Engineer: A histidine sits on a strand of this target, close to a leucine and a phenylalanine. The target is a HupH hydrogenase expression protein C-terminal domain-containing protein from Pseudomonadota, and the binder is a nanobody, numbered sequentially rather than by an antibody scheme.

Target: MGCEVSASCGTEIETGNTLPILHEIQHALQRLIKEGETTTIDLRAIPLAPGEEQRLETLLGQGEVKAQVDALGETTIQECGVAGVWLITHFNSEEEILGKFIEVTSMPSILESQHEDIREGVEQLSRLLNQAQ

Starting nanobody: QVQLVESGGGLVQPGGSLRLSCAASGSISSFNAVGWYRQAPGEQRESVASMNSEGSTTYADSVKGRFTISRDNAKNTVALQMNSLKPEDTAVYYCHAVRLYASGPEEYWGQGTQVTVSS

Predicted starting complex, target first:
């Protein structure tokens, strides 16, 4: 298929950013193991063609853990096929993607209960126990 | 510290128009979404219009074709042009902005501006 100077020939032009992102993830995993350092990559701050974003996600694959949080809309948290690598997708109420992140960590921060919330939980449970008498 | 301040509310007759403006203390281009909500007395706050960072807009069915959201990154403002106003549009209108993190969304709200549509 002959195309002019641009790589476009009825397909989207690639930015070449998929492989650099994979290398950044590799370095982030090494920092996680060596120093316990977590890393977050904002995929929507990096220029990616729609096909490149899909390819990156396909290459990373799907792991065993999937979670969902109700926020502005649905937020999905999917472990990738690479342990310690997580894909976090925020949707609005119209099911449009508002943000997408890769978090390199043993436990995604969105899944942790905050200390303040746990304190409120103690009080809430105390009230429930009083009501159950 | 992000602050959102609304202006442009007021009393208007049915069929009239108003333009609401929201000034942000931080860069408005840094938000993943900006928009407008409204709350009438005794009702829940509802989304009216929103715009994501790419400029894609979403409107409540009750205002489609009558309201237009816009943003001006140079002036750091978000606007809501409201045309063909009806008494049902009477509410306090709130500017809303969202920053997204892997740890979750951060939402910012203005104090609100009253819009009253009455003859």
């Amino acid at each position: 298929m002959g195309c002019e100077v641009s790589a476009s020939c009825g397909t989207e032009i690639e930015t070449g950013n998929t492989l650099p992102i994979l290398h950044e993830i590799q370095h982030a995993l090494q920092r996680l193991i060596k120093e316990g350092e977590t890393t977050t990559i904002d995929l929507r701050a990096i220029p990616l063609a729609p096909g490149e974003e899909q390819r990156l996600e396909t290459l990373l694959g799907q792991g065993e853990v999937k979670a969902q949080v109700d926020a502005l809309g649905e937020t999905t948290i999917q472990e990738c096929g690479v342990a310690g690598v997580w894909l976090i997708t925020h949707f609005n109420s119209e099911e449009e993607i508002l943000g997408k992140f890769i978090e390199v960590t043993s436990m995604p921060s969105i899944l942790e209960s905050q200390h303040e919330d746990i304190r409120e939980g103690v009080e809430q449970l105390s009230r429930l126990l009083n009501q159950a008498q | 510290q992000v602050q959102l301040v609304e202006s442009g509310g007021g009393l208007v007759q049915p069929g009239g128009s108003l333009r609401l403006s929201c000034a942000a203390s931080g860069s408005i281009s840094s938000f993943n979404a900006v928009g407008w909500y409204r709350q009438a007395p005794g009702e829940q706050r509802e989304s009216v219009a929103s715009m994501n960072s790419e400029g894609s807009t979403t409107y409540a069915d009750s205002v489609k074709g009558r309201f237009t959201i816009s943003r001006d990154n140079a002036k750091n403002t978000v606007a809501l042009q409201m045309n063909s106003l009806k008494p049902e549009d009477t509410a306090v209108y709130y500017c809303h902005a969202v920053r997204l993190y892997a740890s979750g969304p951060e939402e910012y709200w203005g104090q609100g501006t009253q819009v009253t549509v009455s003859s």

How do they meet?

Analyst: Every structure and binding change here is computed, not measured. The binder's CDR3 lies across that histidine, H90, and the target's L98, F101, A71 and L72, while CDR2 reaches an acidic target loop carrying E94 and E96. Substitutions are always in the binder, and each variant is compared with the reference, the best design so far.

Engineer: Say whether N52D/V98A/A102S raises binding.

Analyst: It doesn't; predicted binding is flat. In CDR3, A98 keeps valine's contact with target L72, and S102 retains target F101 while adding hydrogen bonds to T40 and E103. In CDR2, however, D52 brings a negative charge near target E96. These effects may cancel, and the starting design remains the reference.

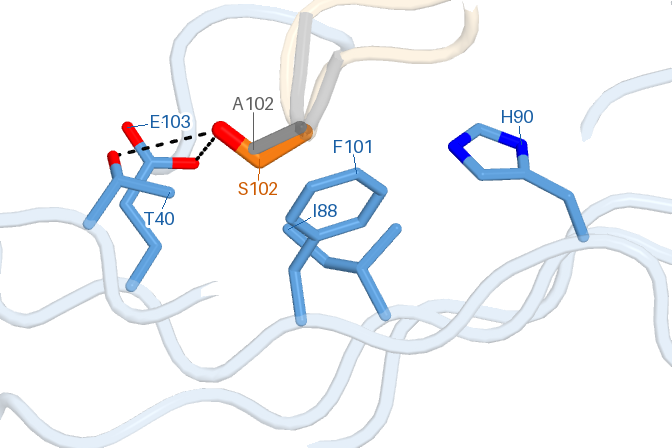
A102S beside target T40, F101 and E103, with the old side chain gray, the new one orange and target residues blue. Only one of the repeated predictions is pictured each time, with dashes for its possible hydrogen bonds; the text counts only contacts that most of the models share.

Engineer: If N52S/L100F/G104Y were the only difference from the reference, would binding remain the same?

Analyst: No, it is predicted to fall sharply. Binder L100 normally nestles against target H90, L98 and F101, while N52 and G104 only graze the target. The variant has no reliable placement, so crowding by the two new CDR3 rings is just a guess.

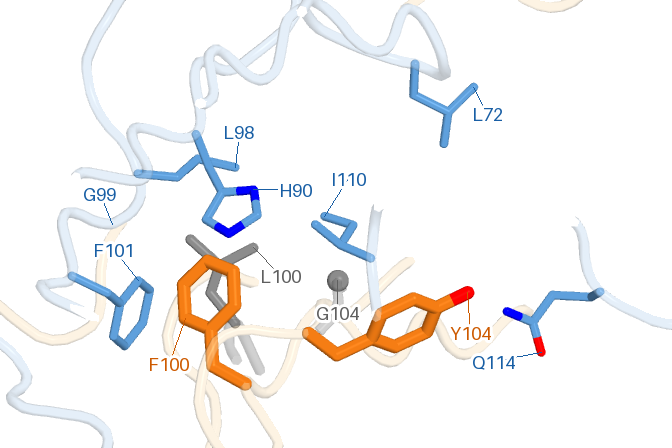
L100F and G104Y with target H90, L98, F101 and I110.

Engineer: What does L100F/G104Q/E107D do to binding?

Analyst: It weakens predicted binding. Two CDR3 positions grow, and the binder's E107, which rests against target L72, is shortened. The binding arrangement becomes uncertain, and the three effects can't be separated.

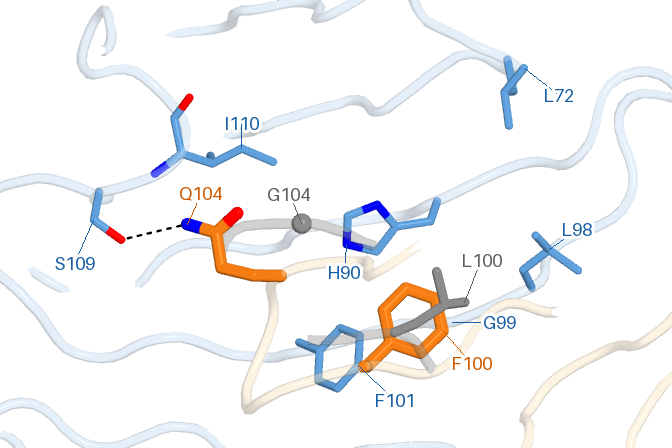
L100F and G104Q with target H90, F101, S109 and I110.

Engineer: How is the thermodynamic favourability of binding affected by V34I/L100F/G104Y?

Analyst: It drops steeply in the prediction, with no dependable docking. Binder V34, in CDR1, has no lasting target contact. Both variants containing L100F/G104Y fare very poorly, which casts suspicion on that pair.

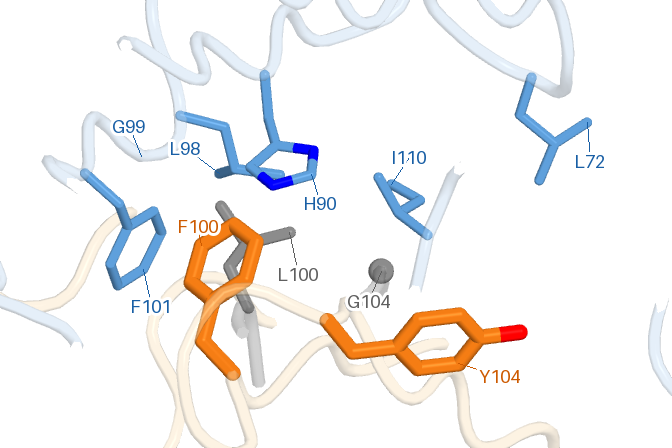
L100F and G104Y among target L72, H90, F101 and I110.

Engineer: How would N32E change the binder's engagement with the target?

Analyst: It greatly weakens modelled engagement. The binder's N32, in CDR1, only brushes target L98, and with glutamate the complex is unresolved. A charge may be unwelcome beside that leucine, though so faint a contact hardly explains the loss.

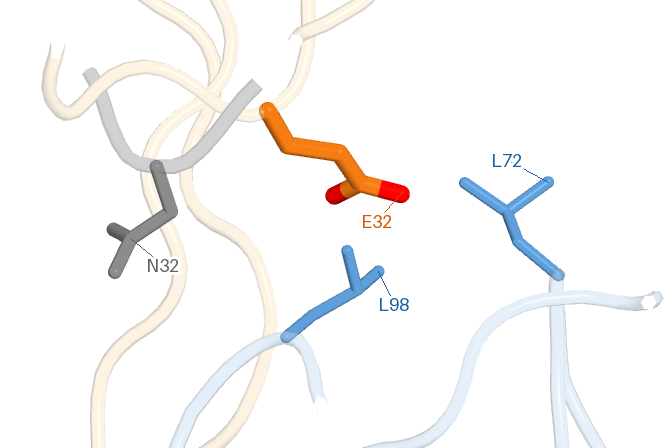
N32E near target L72 and L98.

Engineer: Say whether Y101K raises binding.

Analyst: It doesn't; predicted binding falls a long way. The binder's Y101 makes a backbone hydrogen bond to target H90. Lysine could in principle keep that bond, yet no convincing complex emerges, so perhaps the tyrosine supports the shape of CDR3.

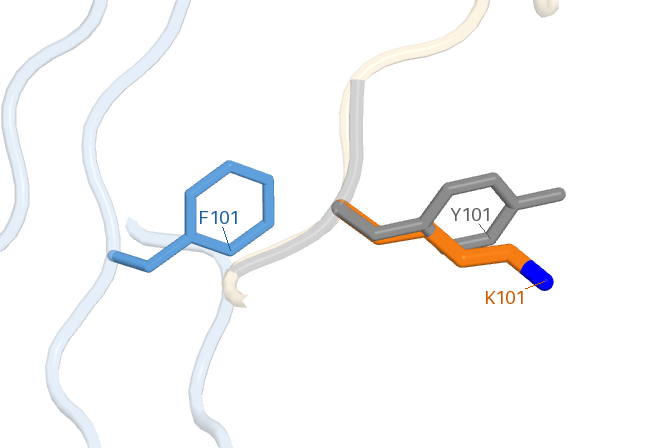
Y101K beside target F101.

Engineer: With L100F as the only difference, would binding remain the same?

Analyst: No, it is expected to decrease. The new ring still meets target H90 and L98 but loses F101, and binder P105 leaves target A71. Binder N32 gains contact with target L98, and N52 a hydrogen bond to target E96, without making up the loss. The larger, rigid side chain seems to shift CDR3.

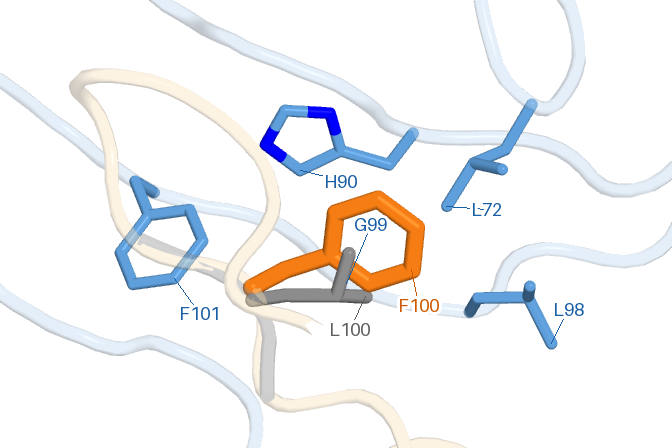
L100F with target H90, L98 and F101.

Engineer: What does A102Y/E107R do to binding?

Analyst: It severely weakens predicted binding. A small residue against target F101 becomes bulky, and the one against target L72 reverses charge. Either could be disruptive, and there is no trustworthy structure to decide between them.

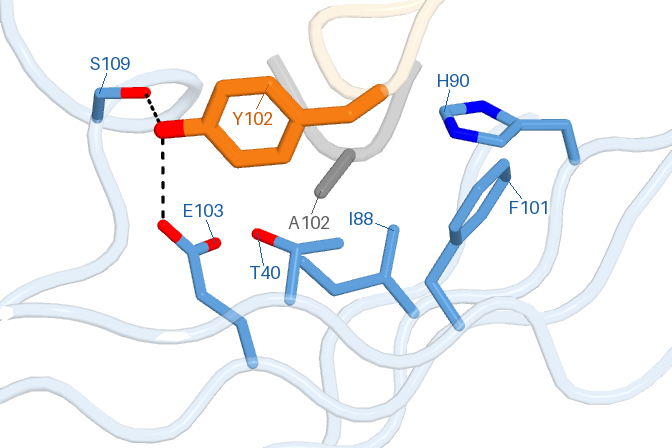
A102Y with target T40, I88, F101 and E103.

Engineer: How does Y101L/A102Y affect the favourability of binding?

Analyst: The computed favourability goes far down, and the nanobody's position is uncertain. This alters the neighbouring binder residues that meet target H90 and F101. Moving the aromatic ring one place along apparently doesn't preserve its role.

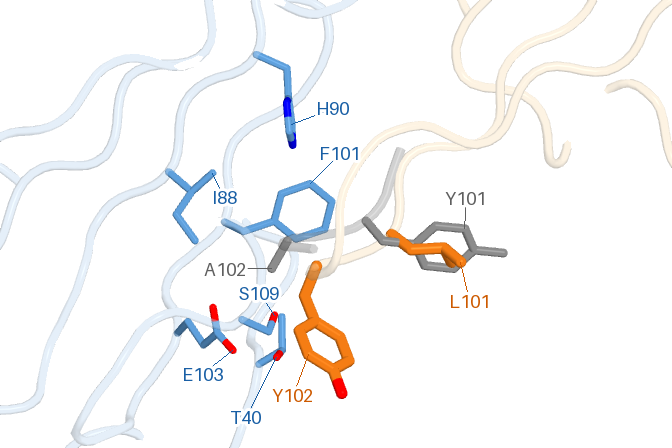
A102Y and Y101L laid onto the earlier design's pose, near target H90, F101 and E103.

Engineer: How would Y101N change engagement?

Analyst: It weakens predicted engagement greatly, leaving no clear binding mode. Neutral asparagine fares poorly just as charged lysine does, suggesting that losing the tyrosine is the problem, although its listed bond to target H90 uses only backbone.

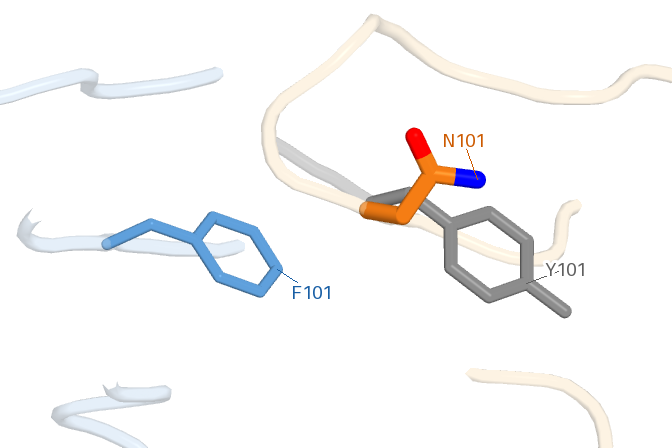
Y101N beside target F101.

Engineer: Say whether Y101N/G104N raises binding.

Analyst: It doesn't; predicted binding is far lower, again without a settled complex. Binder G104 lies lightly against target H90 and I110, and asparagine there offers no rescue. Since Y101N alone is so costly, this says little about the glycine.

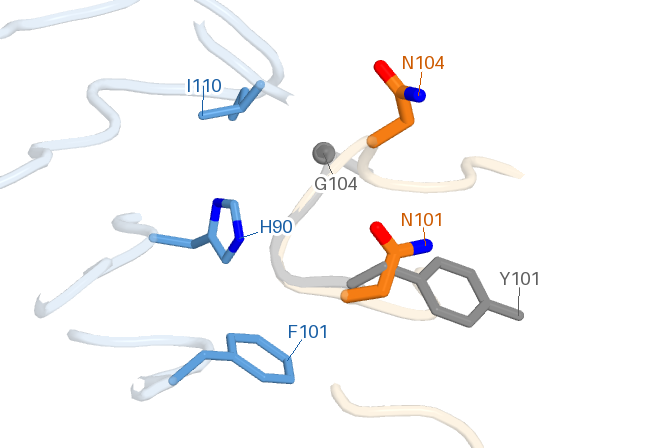
Y101N and G104N with target H90, F101 and I110.

Engineer: If L100D/A102M/S103R were the only difference, would binding remain the same?

Analyst: No, a large decrease is predicted. Binder S103 only skims target S109 and I110, but the other two positions both touch target F101. Burying aspartate in place of leucine is a plausible penalty, though the placement is too doubtful to confirm it.

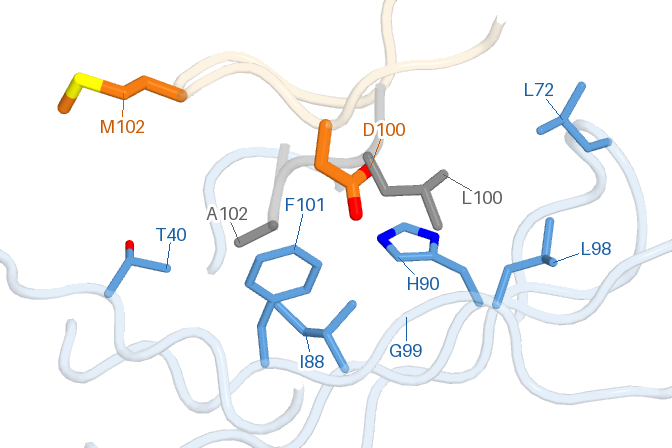
A102M and L100D laid onto the earlier design's pose, near target H90, L98 and F101.

Engineer: What does T58N do to binding?

Analyst: It strengthens predicted binding. This CDR2 position keeps its contact with target E94 and adds a hydrogen bond to E96, while binder A33 comes against target L98. The amide probably reaches the carboxylate better than threonine's hydroxyl does. This variant becomes the reference.

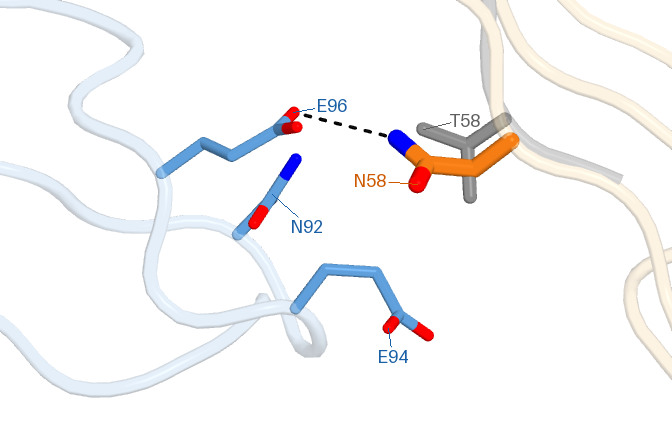
T58N with target N92, E94 and E96.

Engineer: How is the favourability of binding affected by E54D/S56R?

Analyst: It goes up in the prediction. In CDR2, D54 gives up glutamate's salt bridge to target R44, and R56 lies along target E96 where serine made a hydrogen bond. Binder N52 now hydrogen-bonds to E96 and touches target L98. A positive charge should suit this acidic loop, but neither substitution is isolated. Both join the reference.

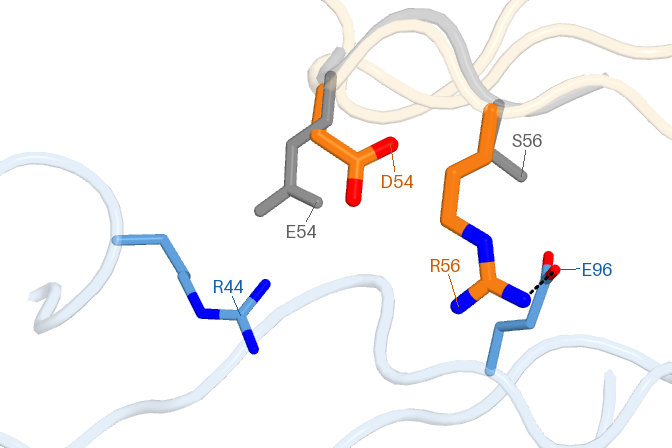
S56R and E54D with target R44 and E96.

Engineer: How would A33L/L100V change engagement?

Analyst: It leaves modelled engagement about unchanged. In CDR1, L33 touches target L98 as alanine did, and in CDR3, V100 keeps target H90, L98 and F101. Binder N52 adds a hydrogen bond to target N92. Valine appears to fit, but the pair isn't carried forward on this result.

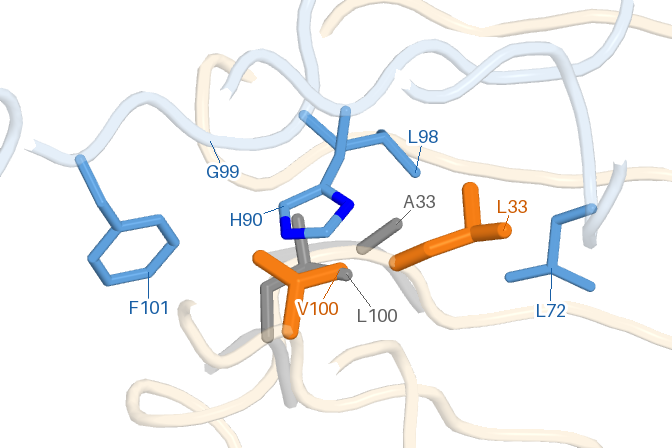
L100V and A33L with target L72, H90, L98 and F101.

Engineer: Say whether A33L/V98A/L100V raises binding.

Analyst: It does, in the prediction. Binder L33 now spans target L72 and L98, A98 still touches L72, V100 keeps its partners, and N52 again bonds to target N92. Only V98A separates this from the previous variant, so it helps in this setting, perhaps by making room for L33. It brought no net gain alongside N52D/A102S. All three substitutions enter the reference.

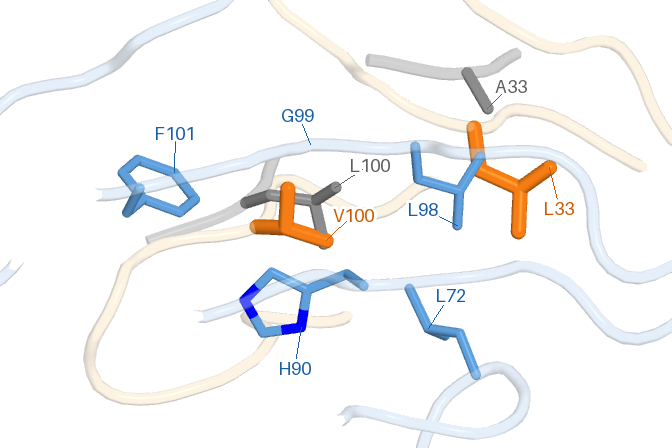
L100V and A33L beside target L72, L98 and F101.

Engineer: If R56S/V100Y were the only difference, would binding remain the same?

Analyst: No, predicted binding decreases sharply. In this reference, binder R56 forms a salt bridge with target E96, which serine hardly reaches. Y100 loses target F101, binder L33 and A98 part from target L72, and P105 leaves target A71. That echoes L100F, suggesting that a ring displaces CDR3, though the lost salt bridge may contribute too.

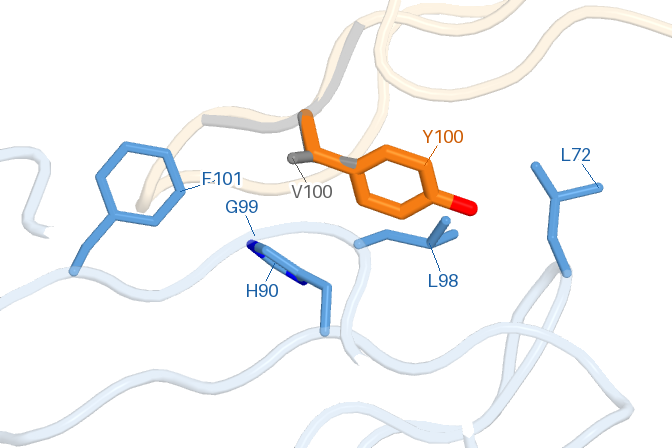
V100Y with target L72, H90, L98 and F101.

Engineer: What does N58R/V100N do to binding?

Analyst: It greatly weakens predicted binding, and no credible arrangement remains. Arginine replaces the amide that bonds to target E96, while asparagine puts a polar group where valine meets target H90, L98 and F101. Either could be responsible.

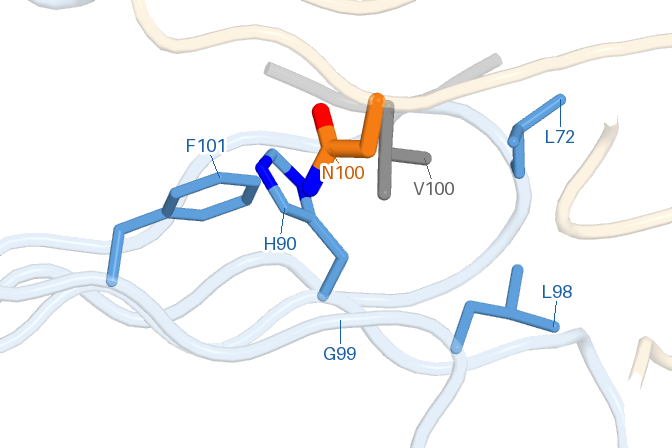
V100N laid onto the earlier design's pose, near target H90, L98 and F101.

Engineer: Which design is best overall?

Analyst: The one carrying A33L/E54D/S56R/T58N/V98A/L100V. Its predicted binding is far better than the start's, and its modelled interface is confident.

Final nanobody: QVQLVESGGGLVQPGGSLRLSCAASGSISSFNLVGWYRQAPGEQRESVASMNSDGRTNYADSVKGRFTISRDNAKNTVALQMNSLKPEDTAVYYCHAARVYASGPEEYWGQGTQVTVSS

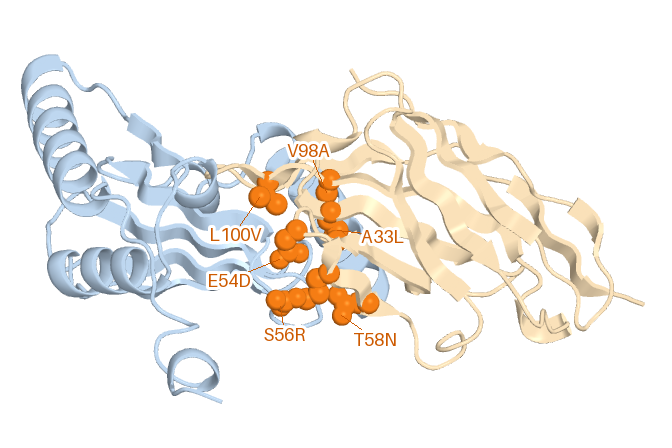
The final complex, with the target pale blue, the binder pale orange and side chains that differ from the start as orange spheres.

Engineer: So what does this target want from a binder?

Analyst: The predictions favor a compact aliphatic side chain, valine or leucine, at binder position 100 against target H90, L98 and F101, followed by Y101 and a small residue at 102. They favor leucine at binder 33 paired with alanine at 98 to cover target L72, with the binder's P105 and E107 retained at the same loop.

Around target N92, E94 and E96, they favor hydrogen-bond donors and a well-placed positive charge: the binder's N52, N58 and R56. Binder N32 completes the interface by bonding to the backbone of target L98.

They disfavor an aromatic ring at binder 100, replacing Y101, and glutamate at 32. Polar residues at 100 and bulk at 102 or 104 also look risky, although those appear only in combinations.